Scientist: The target is a DUF7662 domain-containing protein from Caulobacterales, possibly just one domain of it: MSKYDPLSGHLRRQRQDELELTFVEIERILGAMLPKSAALPQWWSNVTDPKTTHVQRKAWRDAGYDAFLLTGKDRVRFRRTVSSRPLSLKL

The starting design is an 81-residue minibinder: SNYEIYLELEGLAEGEEDLKRMSARAVARILDPLWERAIKRPDEEGERLLQEILDHVDQDNYRMAFRVLDELERHLNRRDN

Predicted complex (target, then binder):
Amino acid sequence: MSKYDPLSGHLRRQRQDELELTFVEIERILGAMLPKSAALPQWWSNVTDPKTTHVQRKAWRDAGYDAFLLTGKDRVRFRRTVSSRPLSLKL
Amino acid sequence: SNYEIYLELEGLAEGEEDLKRMSARAVARILDPLWERAIKRPDEEGERLLQEILDHVDQDNYRMAFRVLDELERHLNRRDN
């Protein structure tokens, strides 16, 4: 159970393929402050080695979204990926 | 070196909070091109070093953040050569 589960739940309920949330809106969803490093685009990175799993990235990745920091605006764009499907492509 | 950039900021800053602000901006600027290089050929050591930098930023340990930026750059240079 991750402290970022509320964000994952929020994103799973979205019908939009693309949405933006401010840091304040995200913190309200989480019930907690974002860390200082969340101001860096790399914190929201969609490239992750599964062996070095970062729990915050799993929150939007497991909900089927890529995240993109809108630099200088304290806003994050979430875009649904085609890979929101199950992992059936391994076949 | 990126650590030398931190030392310059330490000399210019007007107090600790000013040093933190300047350091955070500098880390963001330096990390952008290193991140672009890292994602072209992802590897475990590169990802570990990137996460180390983020952890140091969270702890306001910018002296170490700049040292790890140097380590990441050396790693990427060896990898790319």

How does it sit?

Colleague: It binds mainly through its second and third helices. From the second, Leu31, Trp35 and Ile39 rest against the target's Gln42, Ser45 and Val47. From the third, Leu54 meets the target's Ser37, Leu40 and Trp43, with polar contacts on either side. All structures and outcomes here are model predictions, untested by experiment.

Scientist: What does V57E/D60G do?

Colleague: Binder Val57 rests on target Ser37, and binder Asp60 forms a salt bridge with target Lys36. Predicted binding is far weaker than at the start, with no reliable pose. Glycine cannot keep that bridge, and glutamate may suit valine's spot poorly.

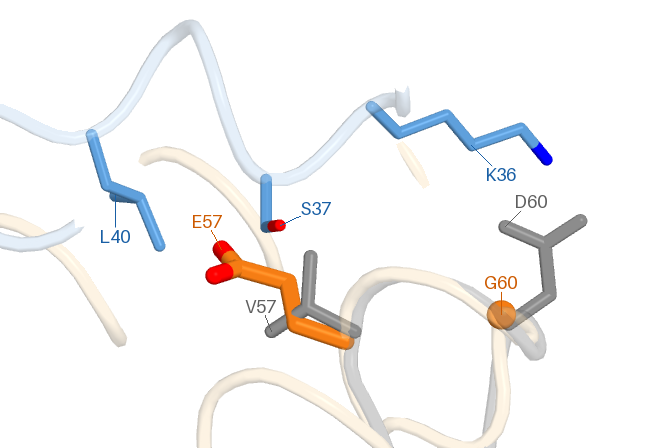
V57E/D60G overlaid on the earlier pose near target Lys36, Ser37 and Leu40, with old side chains gray, new ones orange and target residues blue. Here and below, any dashes link polar atoms that lie close in one sampled model; the text counts only contacts that most of the models share.

Scientist: And E47L/D58N?

Colleague: The binder's Glu47 pairs with target Arg57, while its Asp58 hydrogen-bonds to target Ser37, backbone included. This candidate scores far below the start and has no dependable placement. Both mutations remove a negative charge from a polar contact, so either could be responsible.

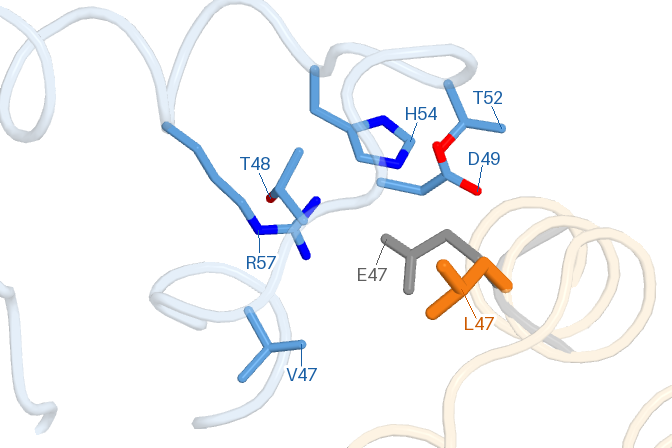
E47L overlaid on the earlier pose near target Thr52, His54 and Arg57.

Scientist: What about A28L/D32A?

Colleague: Binder Ala28 and Asp32 only graze target Leu40 and Gln42, respectively. Predicted binding is weaker, and the pose is uncertain. Leucine may crowd the interface, but such faint contacts explain little.

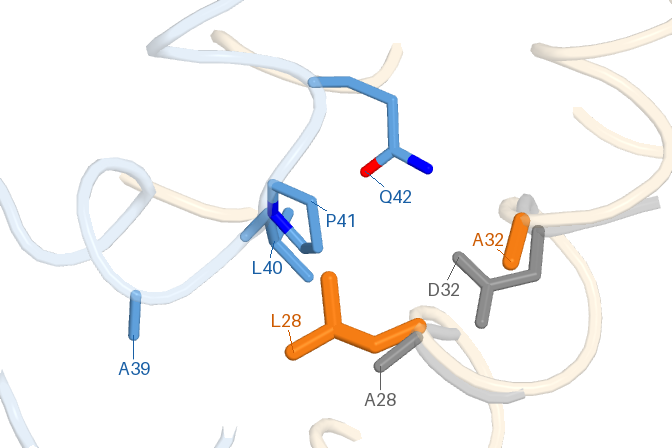
A28L/D32A overlaid on the earlier pose near target Leu40 and Gln42.

Scientist: How does Q51E/L54Y fare?

Colleague: Binder Gln51 lies against target His54, and Leu54 occupies the patch around target Trp43. The candidate scores below the start, without a convincing pose. The added charge or tyrosine's hydroxyl might be hard to accommodate there.

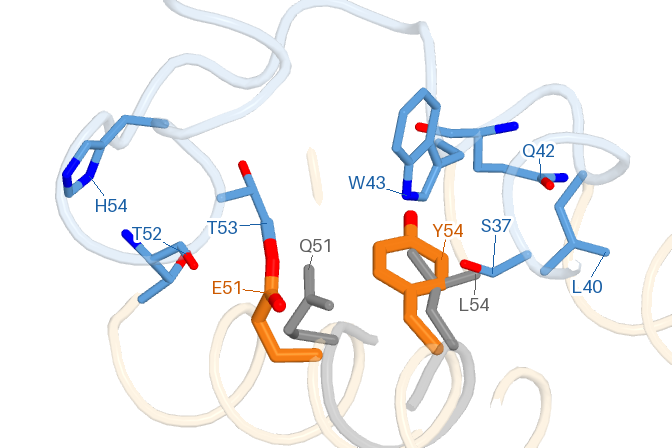
Q51E/L54Y beside target Ser37, Leu40, Trp43 and His54.

Scientist: And A24F/L54W?

Colleague: Binder Ala24 has no lasting target contact, and Leu54 sits on that same patch. Predicted binding is far stronger, making this the best design so far, and both mutations carry forward. Phe24 reaches target Ala39 and Leu40, while Trp54 spans target Ser37, Gln42, Trp43 and His54. Binder Glu47 also gains contact with His54, and binder Glu44 is no longer close to the like-charged target Asp49. The large rings probably bury more surface, though their shares cannot be separated.

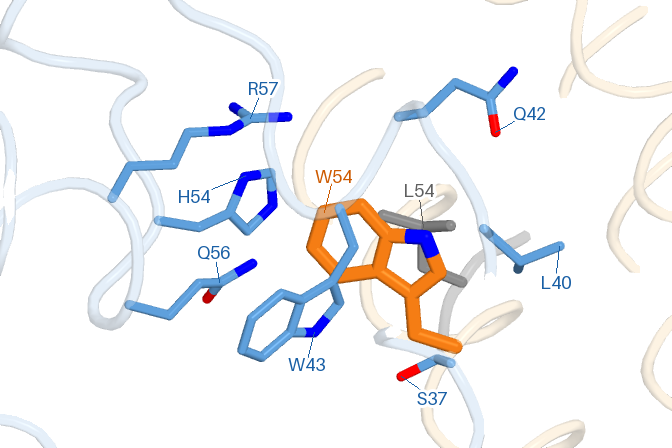
L54W among target Ser37, Gln42, Trp43 and His54.

Scientist: What happens with F24I/Q51K?

Colleague: The binder's Phe24 covers target Ala39 and Leu40, and its Gln51 touches target His54. This scores below the best design so far. Ile24 reaches only Leu40, Lys51 makes no stable contact, and binder Glu47 loses its salt bridge and its backbone hydrogen bond to His54. Looser packing at both sites is a plausible cause.

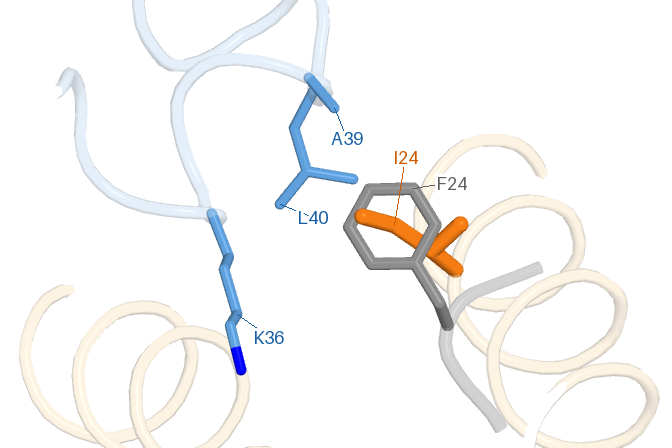
F24I beside target Ala39 and Leu40.

Scientist: And E47I/L50H?

Colleague: Binder Glu47 touches target Thr52, hydrogen-bonds to His54 and pairs with Arg57; binder Leu50 just brushes the latter two. Predicted binding is much weaker, and no clear pose emerges. Isoleucine cannot make those polar bonds, and histidine may disturb the neighboring packing.

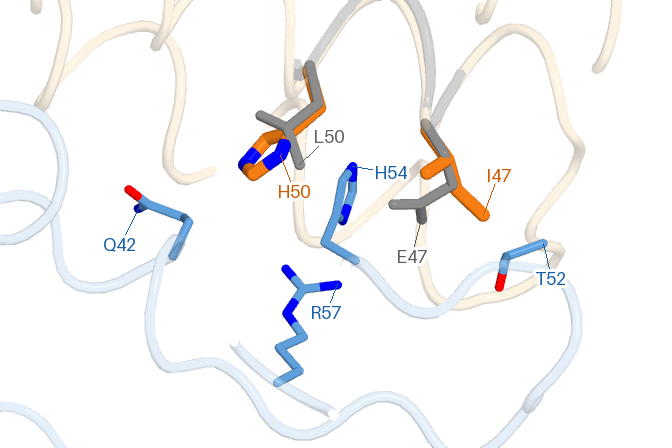
E47I/L50H overlaid on the earlier pose near target Thr52, His54 and Arg57.

Scientist: What about F24M/V57I?

Colleague: Binder Phe24 lies across target Ala39 and Leu40, and Val57 against target Ser37. The candidate scores far below the best design so far. Ile57 adds contact with target Lys36, but Met24 misses Ala39, and binder Glu47 loses some hold on target His54. A flexible chain may replace a flat ring poorly, although the contacts hardly explain so large a drop.

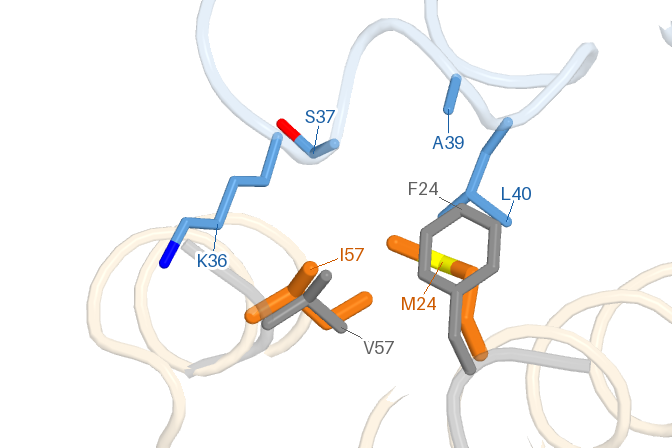
F24M/V57I beside target Lys36, Ser37, Ala39 and Leu40.

Scientist: How about L31E/D58V?

Colleague: Binder Leu31 leans on target Gln42. Binder Asp58 hydrogen-bonds to target Ser37 and the backbones of Lys36 and Ser37. Predicted binding is far weaker, with no trustworthy pose. Valine's side chain cannot accept hydrogen bonds, and glutamate puts charge at a packing position; both could hurt.

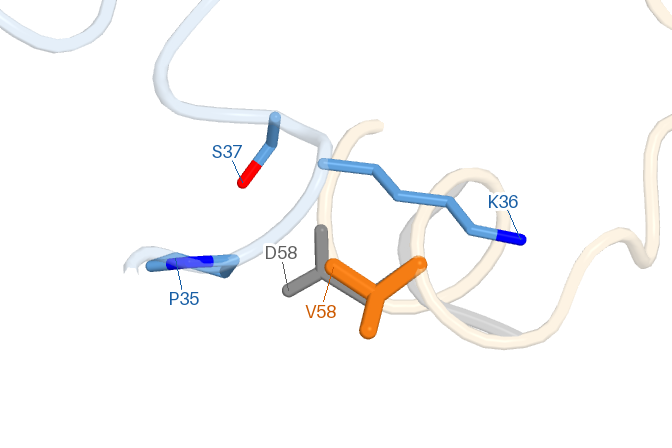
D58V overlaid on the earlier pose near target Pro35, Lys36 and Ser37.

Scientist: And P42H/D58T?

Colleague: Pro42, in a binder loop, touches target Val47, while Asp58 holds the target's Lys36 and Ser37. This also scores far below the best design so far, and its placement is unresolved. Threonine probably lacks the reach and charge to replace aspartate, and losing proline may loosen the loop.

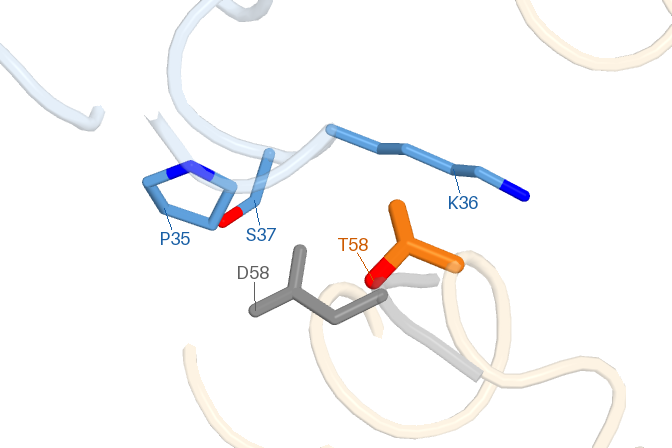
D58T overlaid on the earlier pose near target Pro35, Lys36 and Ser37.

Scientist: What does L31N/D32S do?

Colleague: Both binder residues face target Gln42, Leu31 closely and Asp32 marginally. Predicted binding is weaker. Neither replacement keeps a consistent target contact, and new contacts from binder Val27 and Ile39 apparently do not compensate for leucine's lost packing.

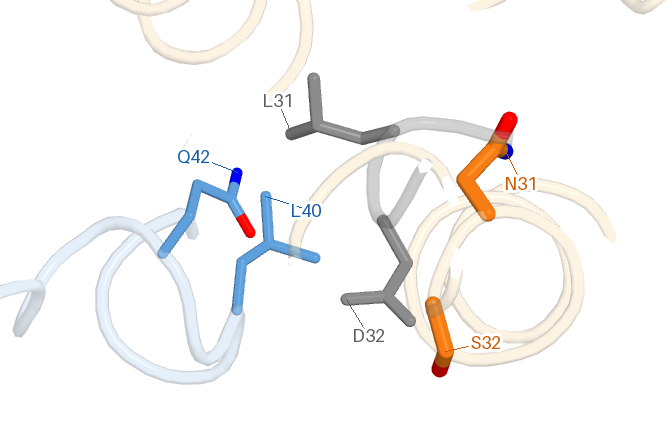
L31N/D32S beside target Leu40 and Gln42.

Scientist: And E47S/W54F?

Colleague: Binder Glu47 engages target Thr52, His54 and Arg57, and Trp54 covers the patch around target Trp43. The candidate scores about level with the best design so far, which stays in place. Ser47 only skims the target, while Phe54 keeps Ser37, Gln42 and Trp43 and trades His54 for Leu40. Phenylalanine seems a workable substitute, and Glu47's bonds look dispensable in this combination.

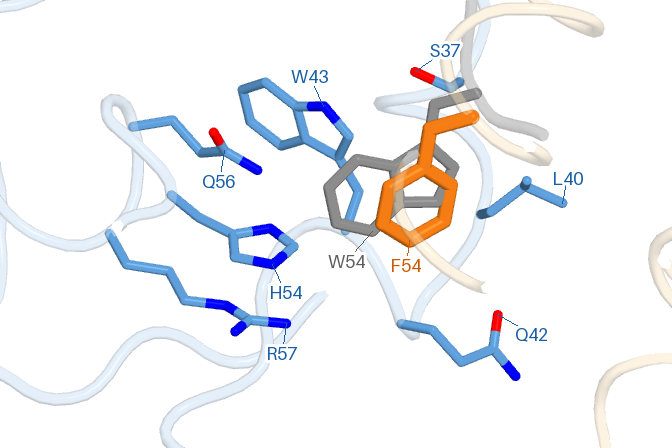
W54F among target Ser37, Leu40, Gln42, Trp43 and His54.

Scientist: What about E47R/L50P?

Colleague: The binder's Glu47 pairs with target Arg57, which its Leu50 lightly touches along with His54. Predicted binding is much weaker, and no pose is convincing. Arginine could repel target Arg57, and proline probably distorts the binder's third helix.

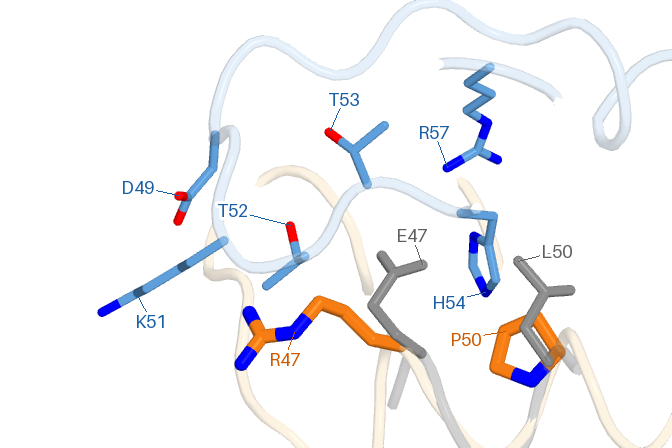
E47R/L50P overlaid on the earlier pose near target Thr52, His54 and Arg57.

Scientist: How does F24I/E47D fare?

Colleague: Binder Phe24 contacts target Ala39 and Leu40; Glu47 contacts target Thr52, His54 and Arg57. It scores below the best design so far. Ile24 again misses Ala39, and the shorter Asp47 retains only Thr52. Since serine was tolerated at 47 alongside Phe54, the missing ring at 24 is the likelier cause.

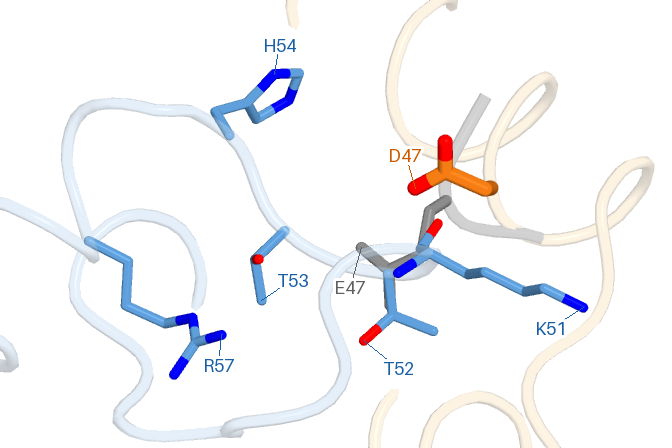
E47D near target Thr52, His54 and Arg57.

Scientist: And F24S/L50M?

Colleague: Binder Phe24 shields target Ala39 and Leu40, while Leu50 grazes target His54 and Arg57. Predicted binding is far weaker. Ser24 scarcely reaches Leu40, and Met50 only brushes His54. A small polar residue probably leaves the nonpolar patch uncovered, though methionine may contribute too.

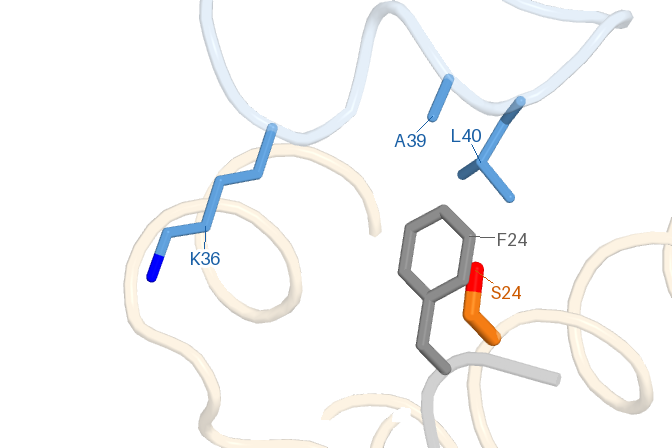
F24S beside target Ala39 and Leu40.

Scientist: What happens with E36A/E44R?

Colleague: Binder Glu36 has no lasting target contact, and Glu44 only grazes target Thr52. This scores far above the best design so far, so both mutations are kept. Neither new residue touches the target consistently. Instead, binder Trp35 shifts from target Ser45 to Asn46 and Thr48, and binder Ile39 also meets Thr48. Glu47 loses its salt bridge and its backbone bond to target His54. Less negative charge near target Asp49 may let that loop settle closer, but the effect looks indirect and neither mutation is isolated.

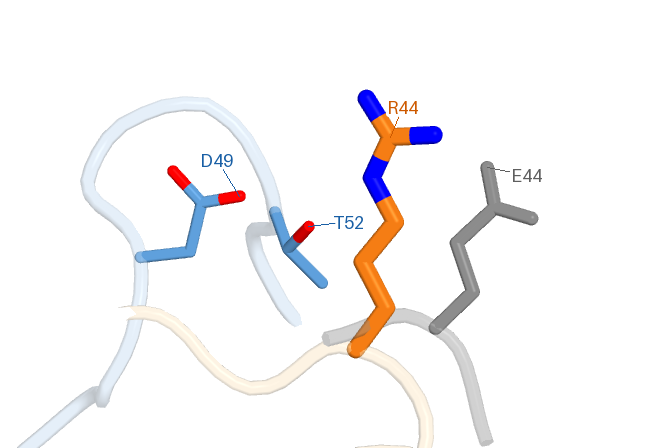
E44R near target Asp49 and Thr52.

Scientist: Which design is best overall?

Colleague: That one, carrying A24F/E36A/E44R/L54W. It scores far above the start, with a confidently predicted interface: SNYEIYLELEGLAEGEEDLKRMSFRAVARILDPLWARAIKRPDREGERLLQEIWDHVDQDNYRMAFRVLDELERHLNRRDN

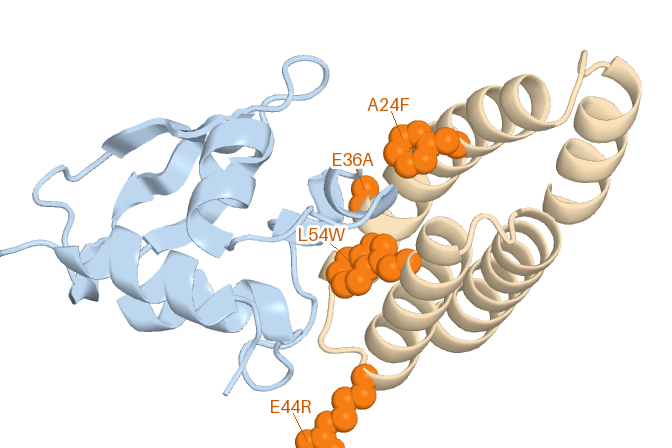
The final complex, with the target pale blue, the binder pale orange and side chains that differ from the start as orange spheres.

Scientist: So what does this target want from a binder?

Colleague: The predictions favor aromatic rings at two binder positions: phenylalanine at 24 over target Ala39 and Leu40, and tryptophan, or perhaps phenylalanine, at 54 against target Ser37, Gln42 and Trp43. Binder Leu31, Trp35, Ile39 and Leu50 extend the packing across target Gln42, Asn46 and Thr48.

At target Lys36 and Ser37, they favor binder Asp58 for hydrogen bonds, Asp60 for the salt bridge and a compact Val57. Binder Glu47 and Gln51 hydrogen-bond to target His54, and Glu47 also to Thr48, although serine can be tolerated at 47. Less negative charge across binder positions 36 and 44 also appears helpful.

The predictions argue against losing the ring at 24, replacing Asp58, making 31 polar, placing bulky nonpolar or positive side chains at 47, or putting proline within the third helix. Every candidate changes two residues, so these preferences for single positions remain inferences.